# Shaping a nanobody for the UPF0291 protein BN818_00916

Picture a phenylalanine on a helix, one turn away from a tyrosine. It was the only phenylalanine in our target, the UPF0291 protein BN818_00916 from Bacillota, whose sequence was rich in charged residues.

The target sequence: MEKEKINRINELAKKKKSQGLTEAEQAEQNRLRQEYISEFKASLTGQLDNMVIEKPDGTKINVKNLKKKNN

The starting nanobody: QVQLQESGGGLVAAGGSLRLSCAASGNTSSIGNMGWYRQAPGKERELVASITIGGTKLYADSVKGRFTISRDNAKNTVYLAMASLKPEDTAVYYCAAGYPVALDEYLPVFPLPDYWGQGTQVTVSS

Predicted starting complex, target first:
């Protein structure tokens, strides 16, 4: 993913915390996040369906469930 | 502008343990997720584990329950504790780091790491 898009993801996240987002900005954030996740999944040759994320609080998320946020 | 330096590789008997370290230097404010890849002879490089600044971890299925990733953000250093090592874990292990991305509520994801170390050999004998 291009650095400009990564910077935009970070900018929208900061704005969301301080000011909130417009509907257009929320839609933009969702598109960019899905693009980033899709590129990550594409980079994982054959490993995707069984990988597990562990948060510091002990929460576990299977990587294959990342698509539940939809288009 | 970021340098990654690995250490801790070597030869170990099956069932043994090793701990890899990777220290980042240079413009460390450009570092978000950190992680480990490995490449065995004749195989493609594969993700082993990764970790966000906030401590969210990702493991490949082949190493879950045996390997533990951790990081010290103050030292910009990532660790891979490897236990119950098997001959199939034999590979060159590469440290990797990526630019910060505000997805830390979900995933320690790397579409493509921005920085790579030179690799450290791990050999597990039977």
């Amino acid at each position: 993913m291009e650095k400009e898009k990564i910077n935009r993801i970070n900018e929208l996240a900061k704005k969301k915390k301080s000011q909130g987002l417009t509907e257009a900005e929320q839609a933009e954030q969702n598109r960019l996040r899905q693009e980033y996740i899709s590129e990550f999944k594409a980079s994982l040759t054959g490993q995707l369906d069984n990988m597990v994320i562990e948060k510091p609080d002990g929460t576990k998320i299977n990587v294959k469930n990342l698509k539940k946020k939809n288009n | 502008q970021v340098q990654l330096q690995e250490s801790g590789g070597g030869l170990v008997a099956a069932g043994g343990s090793l701990r890899l370290s990777c220290a980042a230097s240079g413009n460390t404010s450009s570092i978000g997720n950190m992680g480990w890849y490995r490449q065995a002879p004749g195989k493609e490089r594969e993700l082993v584990a990764s970790i966000t600044i906030g401590g969210t971890k990702l493991y490949a299925d082949s190493v879950k329950g045996r390997f533990t990733i951790s990081r010290d953000n103050a030292k910009n250093t990532v660790y891979l504790a490897m236990a119950s090592l098997k001959p199939e874990d034999t590979a060159v292990y590469y440290c990797a780091a990526g630019y910060p991305v505000a997805l830390d509520e979900y995933l320690p994801v790397f579409p493509l790491p921005d920085y790579w170390g030179q690799g450290t050999q791990v050999t597990v004998s039977s």

Numbering ran sequentially along each chain, without an antibody scheme. Every structure and binding outcome here was a computed prediction, with no measured affinity behind it.

A script made each candidate by replacing binder residues in the current lead, the best design up to that point. We began with a nanobody that could not be placed reliably on the target.

## 1. Positions 100 and 110

The opening candidate combined p.Pro100Glu and p.Phe110Leu in CDR3, the third binding loop, and computed binding stayed about level. Neither design had a dependable pose, so we could not tell what the added acid or the missing ring did. The starting design stayed.

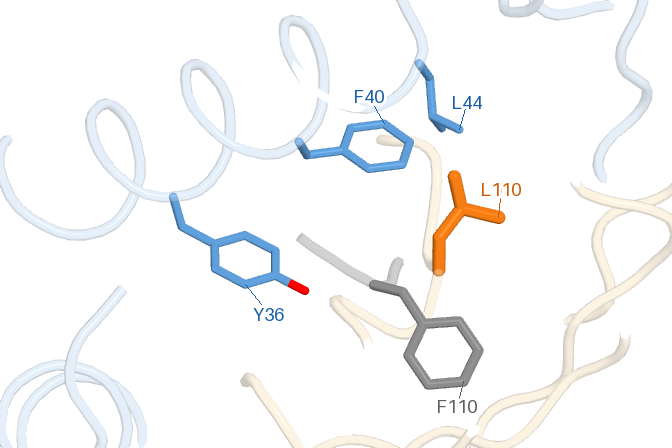
Binder p.Phe110Leu, old side chain in gray and new in orange, with target Tyr36, Phe40 and Leu44 in blue. In every panel, a dashed line is a polar contact in that particular model; the text counts only contacts that most of the models share.

## 2. Position 58

In CDR2, p.Leu58Thr left predicted binding essentially unchanged. A greasy side chain became smaller and more polar, but the nanobody still found no definite position, and the replacement was dropped.

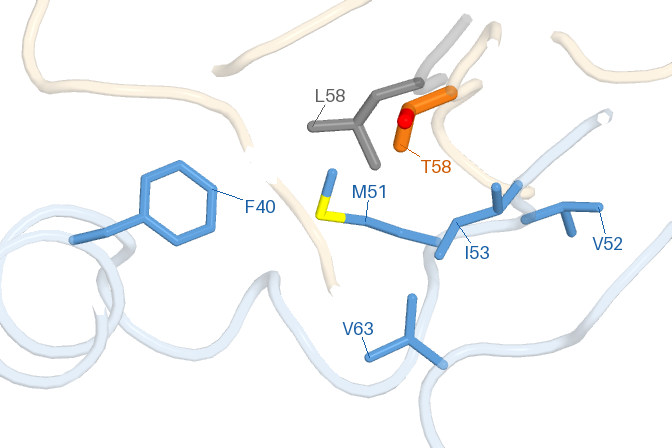
Binder p.Leu58Thr with target Phe40, Met51, Val52, Ile53 and Val63.

## 3. Position 110

With p.Phe110Ile alone, the nanobody was predicted to bind about as well as before. Trading the ring for a branched hydrocarbon left the pose unresolved, and the starting design remained the current lead.

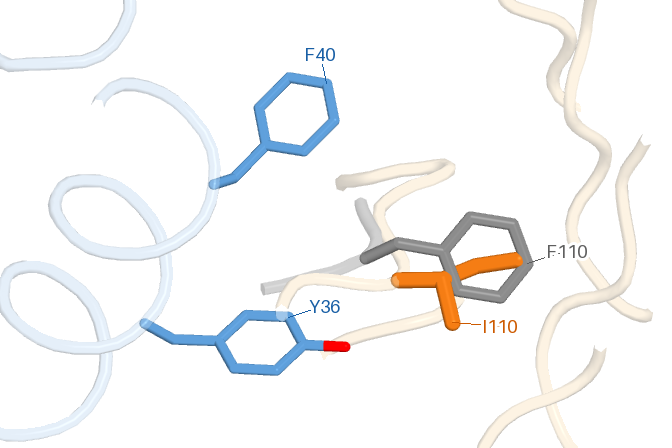
Binder p.Phe110Ile with target Tyr36 and Phe40.

## 4. Positions 58 and 106

Pairing p.Leu58His in CDR2 with p.Tyr106Phe in CDR3 gave a poorer predicted binder. One position gained polarity and the other lost a hydroxyl, but there were no trustworthy contacts to explain the decline. Neither was kept.

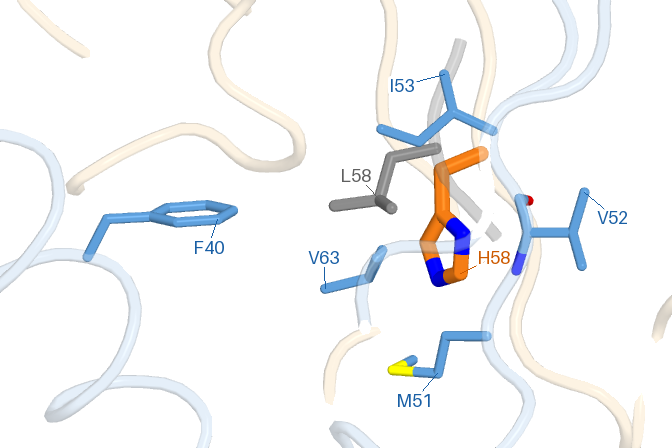
Binder p.Leu58His with target Phe40, Met51, Val52, Ile53 and Val63.

## 5. Positions 106 and 110

The CDR3 pair p.Tyr106Asp and p.Phe110Arg was computed to be roughly neutral. Two aromatic residues became charged, a drastic chemical change, yet with both poses uncertain this told us little about either position. We stayed with the starting design.

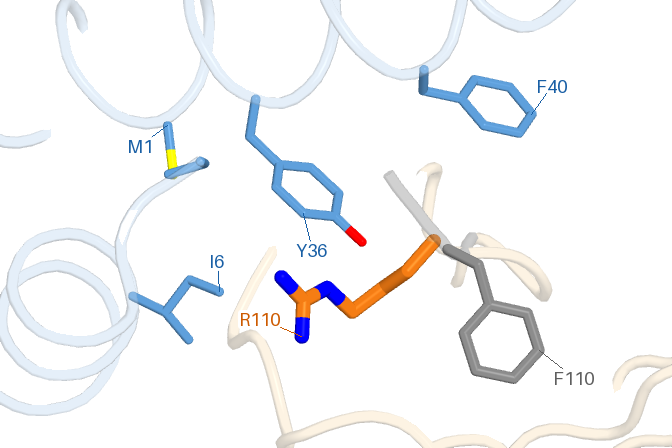
Binder p.Phe110Arg with target Met1, Ile6, Tyr36 and Phe40.

## 6. Positions 55 and 59

With p.Gly55Phe and p.Tyr59Lys, both in CDR2, computed binding went up. Now we had a credible pose to examine. Binder Lys59 formed a backbone-to-backbone hydrogen bond with target Val52 and a salt bridge with target Glu54, both on a strand. Binder Phe55 only grazed target Glu54 and Pro56.

A positive charge beside that acidic residue plausibly helped align CDR2 along the strand, though the two replacements arrived together and neither could claim the credit. Both entered the current lead.

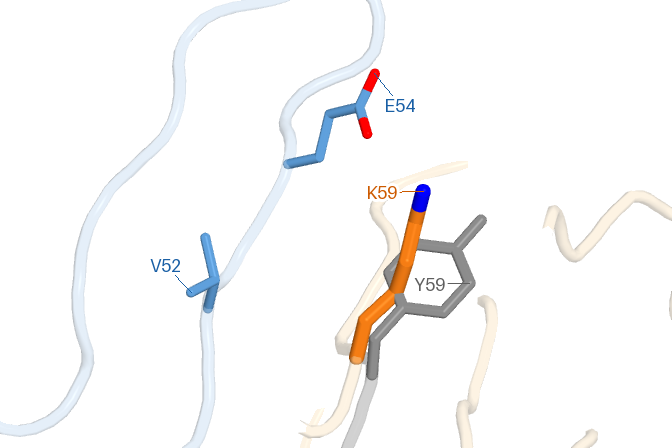
Binder p.Tyr59Lys with target Val52 and Glu54.

## 7. Positions 54 and 107

Next came p.Gly54Ala in CDR2 and p.Leu107Met in CDR3, with little expected effect on affinity. Alanine brushed target Pro56 just as glycine had. Methionine rested against target Arg33 and Ile37, whereas leucine had lacked a consistent partner. Elsewhere, binder Glu46 lost its packing against target Gln47. Gain and loss may have cancelled, and the current lead stood.

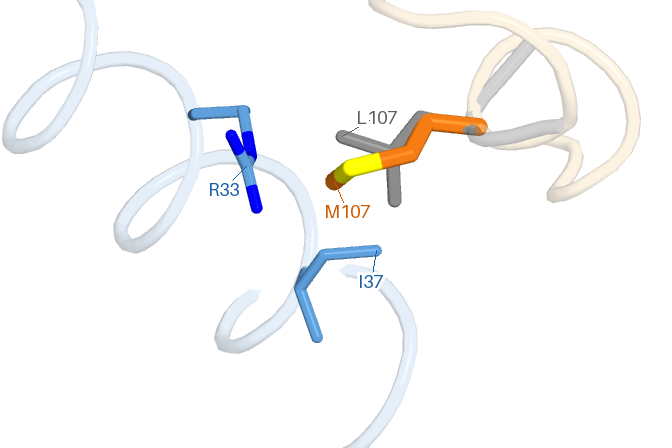
Binder p.Leu107Met with target Arg33 and Ile37.

## 8. Position 110

Tried by itself on the current lead, p.Phe110Arg was computed to be unfavorable. Binder Phe110 had nestled against target Phe40, Ile53 and Val63, with its backbone hydrogen-bonded to target Tyr36. With arginine, the pose became unreliable, probably because a charge suited that oily patch poorly. The phenylalanine stayed.

Notice that this replacement had been part of a neutral pair in candidate 5, when there was no defined interface to lose.

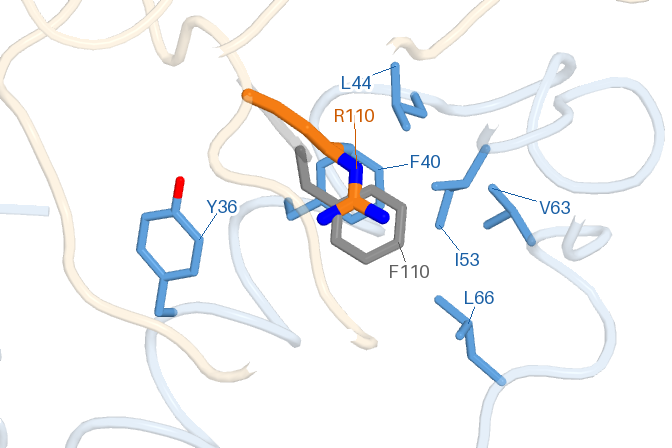
Binder p.Phe110Arg with target Tyr36, Phe40, Leu44, Ile53, Val63 and Leu66.

## 9. Positions 101 and 112

The candidate carrying p.Val101Trp and p.Leu112Met in CDR3 was predicted to bind worse. Binder Val101 had sat against target Ile6 and Tyr36, and binder Leu112 against target Tyr36, Glu39 and Phe40. Afterward, no convincing pose remained. Tryptophan may have been too bulky for valine's place, although methionine could also have disturbed the fit. Both were discarded.

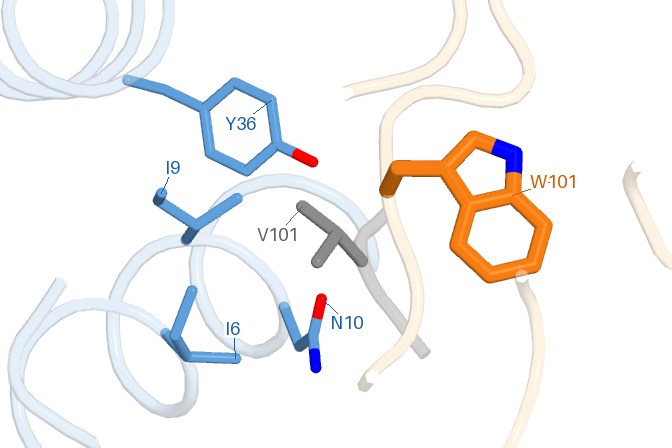
Binder p.Val101Trp laid onto the earlier design's pose, with target Ile6, Ile9, Asn10 and Tyr36.

## 10. Positions 101 and 104

Together, p.Val101Leu and p.Asp104Thr were expected to reduce affinity. The valine had packed against target Ile6 and Tyr36, and the aspartate, further along CDR3, had formed a salt bridge with target Arg33. Again the placement became uncertain, and the candidate was set aside. Both enlargements of binder Val101 thus suggested limited room, though neither was tested alone.

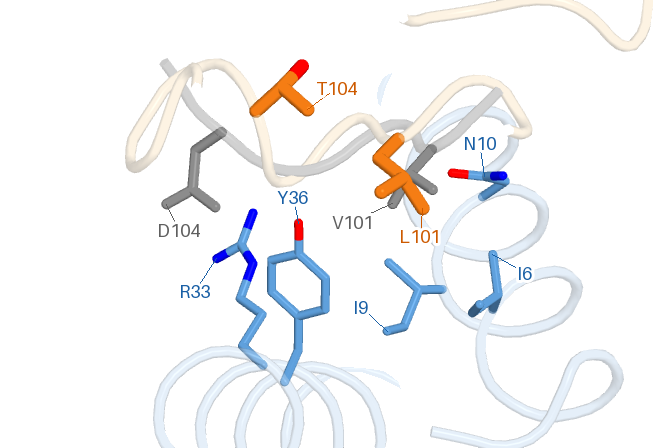
Binder p.Val101Leu and p.Asp104Thr with target Ile6, Ile9, Asn10, Arg33 and Tyr36.

## 11. Positions 100 and 114

Near the two ends of CDR3, p.Pro100Lys and p.Asp114His produced a better predicted binder. Lysine kept proline's backbone hydrogen bond to target Asn10. Histidine donated or accepted a hydrogen bond at the backbone of target Met1, where aspartate had made no lasting contact. Binder Tyr106 also gained packing against target Ile61.

The added bond may have helped, as might freeing the loop from proline's rigid ring. Both replacements were carried forward.

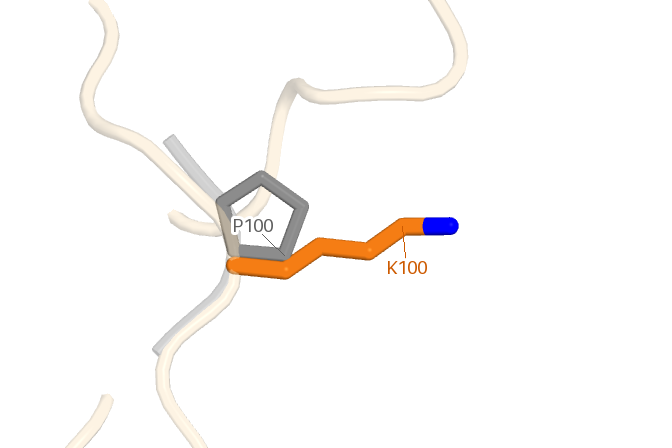
Binder p.Pro100Lys, with no target residue near enough to draw.

## 12. Positions 58 and 111

After p.Leu58Phe in CDR2 and p.Pro111His in CDR3, computed binding went down. The new phenylalanine kept leucine's contacts with target Phe40, Met51 and Ile53 and added Val63. Histidine only skimmed target Tyr36 and Phe40, whereas proline had packed against Phe40.

Binder Phe110 gained target Tyr36 and Ile37, but binder Leu103 lost target Ile9, and binder Tyr106 lost target Ile53 and Ile61. Perhaps proline had been holding the loop in shape. The current lead was unchanged.

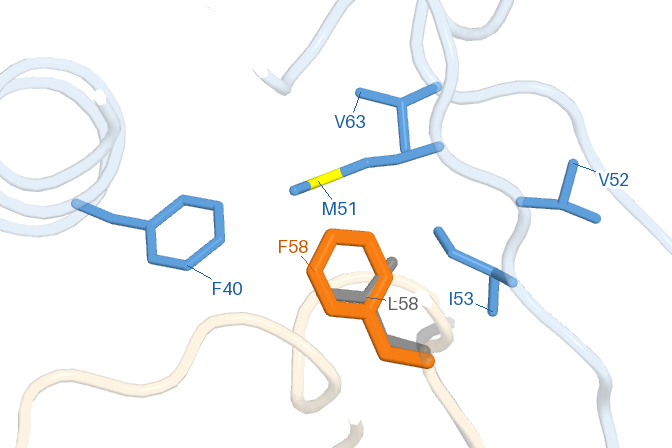
Binder p.Leu58Phe with target Phe40, Met51, Val52, Ile53 and Val63.

## 13. Positions 56 and 110

Combining p.Thr56Met in CDR2 with p.Phe110Val was computed to be unfavorable. Methionine turned threonine's glancing contacts into packing against target Ile53 and Lys55. Valine retained the backbone bond to target Tyr36 and lay against target Tyr36 and Phe40, but lost phenylalanine's contact with target Ile53.

Binder Asp104 also gained packing against target Arg33, and binder Glu105 a salt bridge to target Lys55. Valine's shorter reach may have outweighed these gains. Neither replacement was retained.

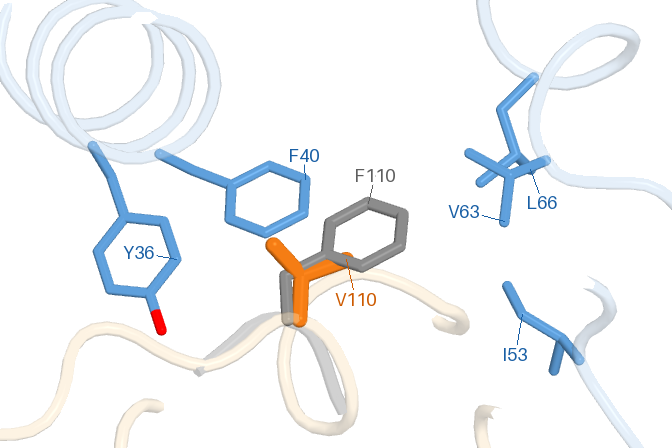
Binder p.Phe110Val with target Tyr36, Phe40, Ile53, Val63 and Leu66.

## 14. Positions 109 and 110

The adjacent CDR3 replacements p.Val109Leu and p.Phe110Trp made a poorer predicted binder. Both original residues had leaned on target Ile53, and neither new one did. Leucine found no steady partner, while tryptophan kept the backbone bond to target Tyr36 and packed against target Phe40 and Val63.

Binder Leu58 also lost target Phe40 and Ile53, and binder Leu103 lost target Ile9. The extra bulk may have pried the surfaces apart, and the pair was dropped.

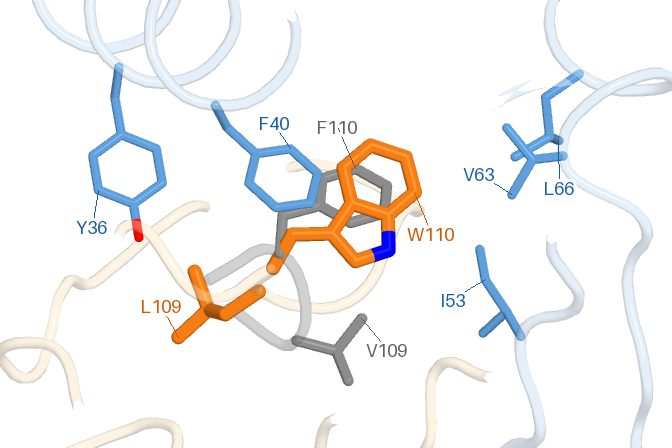
Binder p.Phe110Trp and p.Val109Leu with target Tyr36, Phe40, Ile53, Val63 and Leu66.

## 15. Position 54

A single CDR2 replacement, p.Gly54Ser, was expected to enhance affinity. Serine, like glycine, scarcely reached target Pro56, so its own contacts did not explain the gain. Farther away, binder Leu107 picked up target Phe40, and binder Phe110 picked up target Leu48 and Val63, while binder Leu58 and Pro111 lost their packing against target Phe40.

The small polar side chain may have acted indirectly through loop shape. Ser54 joined the current lead.

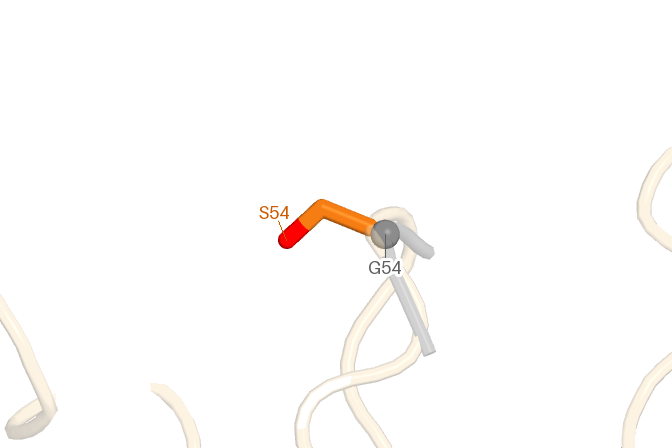
Binder p.Gly54Ser, with no target residue close enough to show.

## 16. Positions 52 and 109

With p.Thr52Ser in CDR2 and p.Val109Ile in CDR3, computed binding went down sharply. Binder position 52 had no consistent target contact before or after. At position 109, isoleucine lost valine's hold on target Ile53.

Binder Leu58 and Pro111 regained target Phe40, and binder Pro108 met target Ile53, but binder Leu103 lost target Ile9, and binder Tyr106 lost target Ile53 and Leu66. Two conservative replacements had apparently reshuffled the packing, and both were rejected.

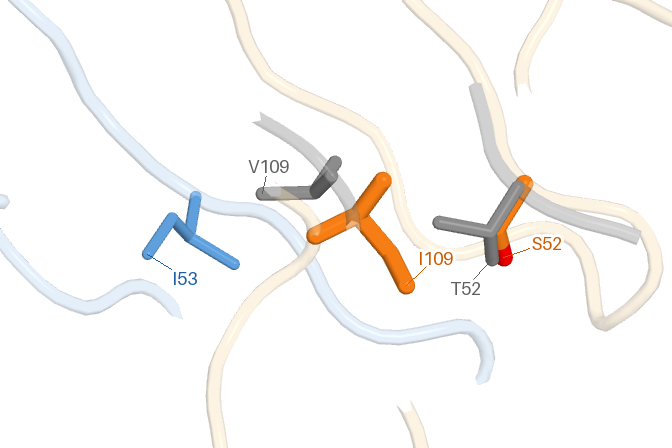
Binder p.Val109Ile and p.Thr52Ser with target Ile53.

## 17. Positions 54 and 109

The candidate with p.Ser54Trp and p.Val109Ile was predicted to bind far worse. For all its size, tryptophan only brushed target Pro56, as serine had. Isoleucine kept the contact with target Ile53 this time, and binder Pro111 regained target Phe40. However, binder Tyr106, Leu107 and Phe110 lost target Ile53, Phe40 and Leu48, respectively.

Two steep declines now shared binder Ile109, which suggested crowding there without isolating it. The current lead held.

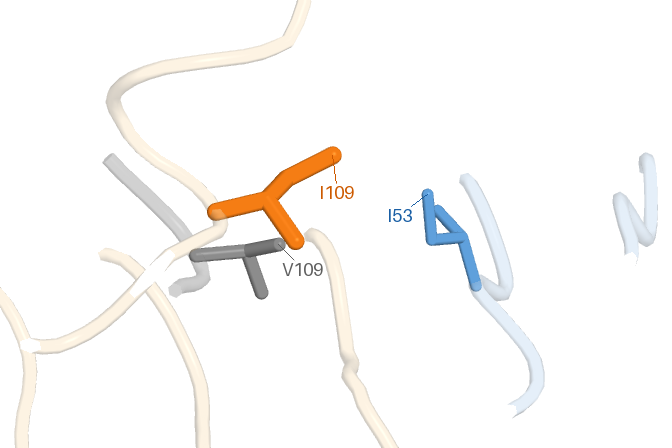
Binder p.Val109Ile with target Ile53.

## 18. Positions 104 and 111

Within CDR3, p.Asp104Gln and p.Pro111Ile were computed to be strongly unfavorable. Neutral glutamine lay against target Arg33 without aspartate's salt bridge. Proline had lightly touched target Phe40, Ser43 and Leu44, and isoleucine made similarly faint contact with target Tyr36 and Phe40.

Binder Leu47 gained target Phe40, while binder Leu107 lost it and binder Phe110 lost target Leu48. The missing charge, a looser loop or both could have been responsible. Neither replacement went forward.

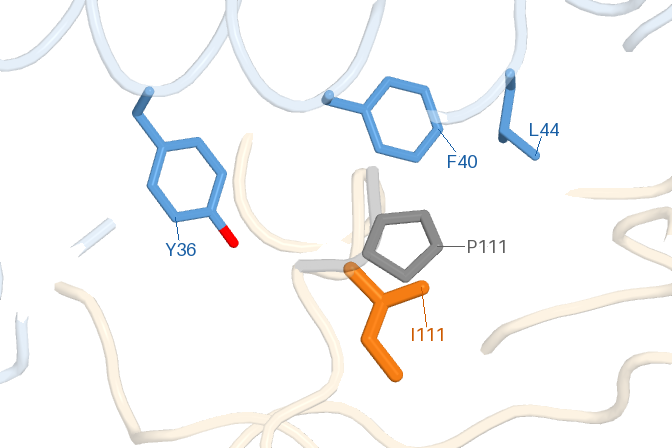
Binder p.Pro111Ile with target Tyr36, Phe40 and Leu44.

## 19. Positions 55 and 108

With p.Phe55Trp in CDR2 and p.Pro108Thr in CDR3, the nanobody was predicted to bind better. Tryptophan grazed target Glu54 and Pro56, as phenylalanine had, and now target Lys55 too. Threonine, like proline, just skimmed target Tyr36.

Meanwhile, binder Asp104 lost its salt bridge to target Arg33, binder Tyr106 its packing against target Leu66, and binder Phe110 its backbone bond to target Tyr36. The contacts did not account for the improvement. Both replacements were kept.

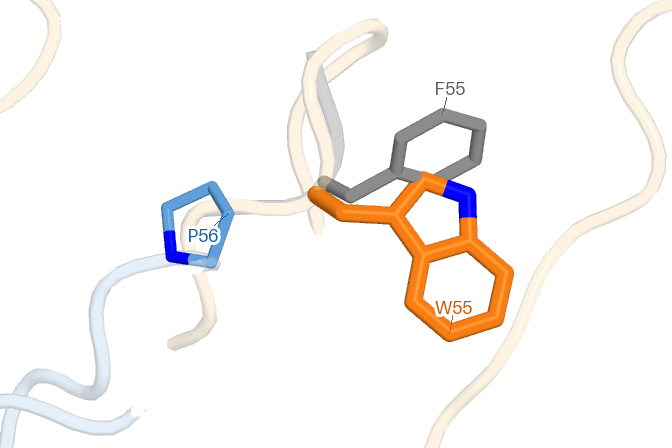
Binder p.Phe55Trp with target Pro56.

## What the target wanted from a binder

Candidate 19 was the best overall, a far better predicted binder than the start, with a confidently modelled interface. It carried p.Gly54Ser, p.Gly55Trp, p.Tyr59Lys, p.Pro100Lys, p.Pro108Thr and p.Asp114His.

The final sequence: QVQLQESGGGLVAAGGSLRLSCAASGNTSSIGNMGWYRQAPGKERELVASITISWTKLKADSVKGRFTISRDNAKNTVYLAMASLKPEDTAVYYCAAGYKVALDEYLTVFPLPHYWGQGTQVTVSS

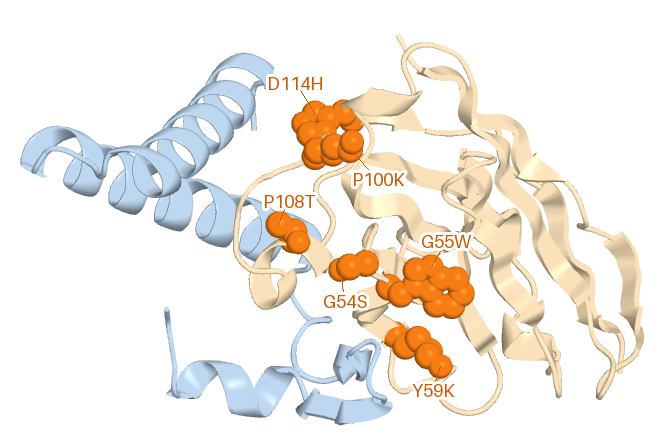
The whole final complex, target in pale blue and binder in pale orange, with side chains that differ from the start as orange spheres.

So what did the predictions favor? First came backbone pairing along the target strand and its adjoining loop: binder Lys57, Lys59 and Asp61 bonded to target Glu54, Val52 and Asn50, respectively. Binder Leu47 and Leu58 covered target Met51 alongside. Nearby, the favored designs had a small serine at binder position 54 and an aromatic residue at 55.

Second, they favored closely sized hydrophobic side chains in CDR3. Binder Phe110 spanned target Phe40, Leu48, Ile53 and Val63. Binder Leu107 and Leu112 also met that lone target phenylalanine, binder Val109 rested on target Ile53, and binder Val101 and Leu103 covered target Ile9 and Tyr36. Polar contacts completed the fit, with the binder backbone at 100 and 102 bonding to target Asn10, and binder His114 to the backbone of target Met1.

As for what to avoid, the clearest predicted warning was against arginine at binder position 110. Paired replacements argued more tentatively against resizing binder Phe110, enlarging Val101 or Val109, putting a ring at 58, or giving up Asp104 or Pro111. Overall, the predictions favored backbone pairing beside a snug hydrophobic cluster, with phenylalanine at binder position 110 and compact valines at 101 and 109.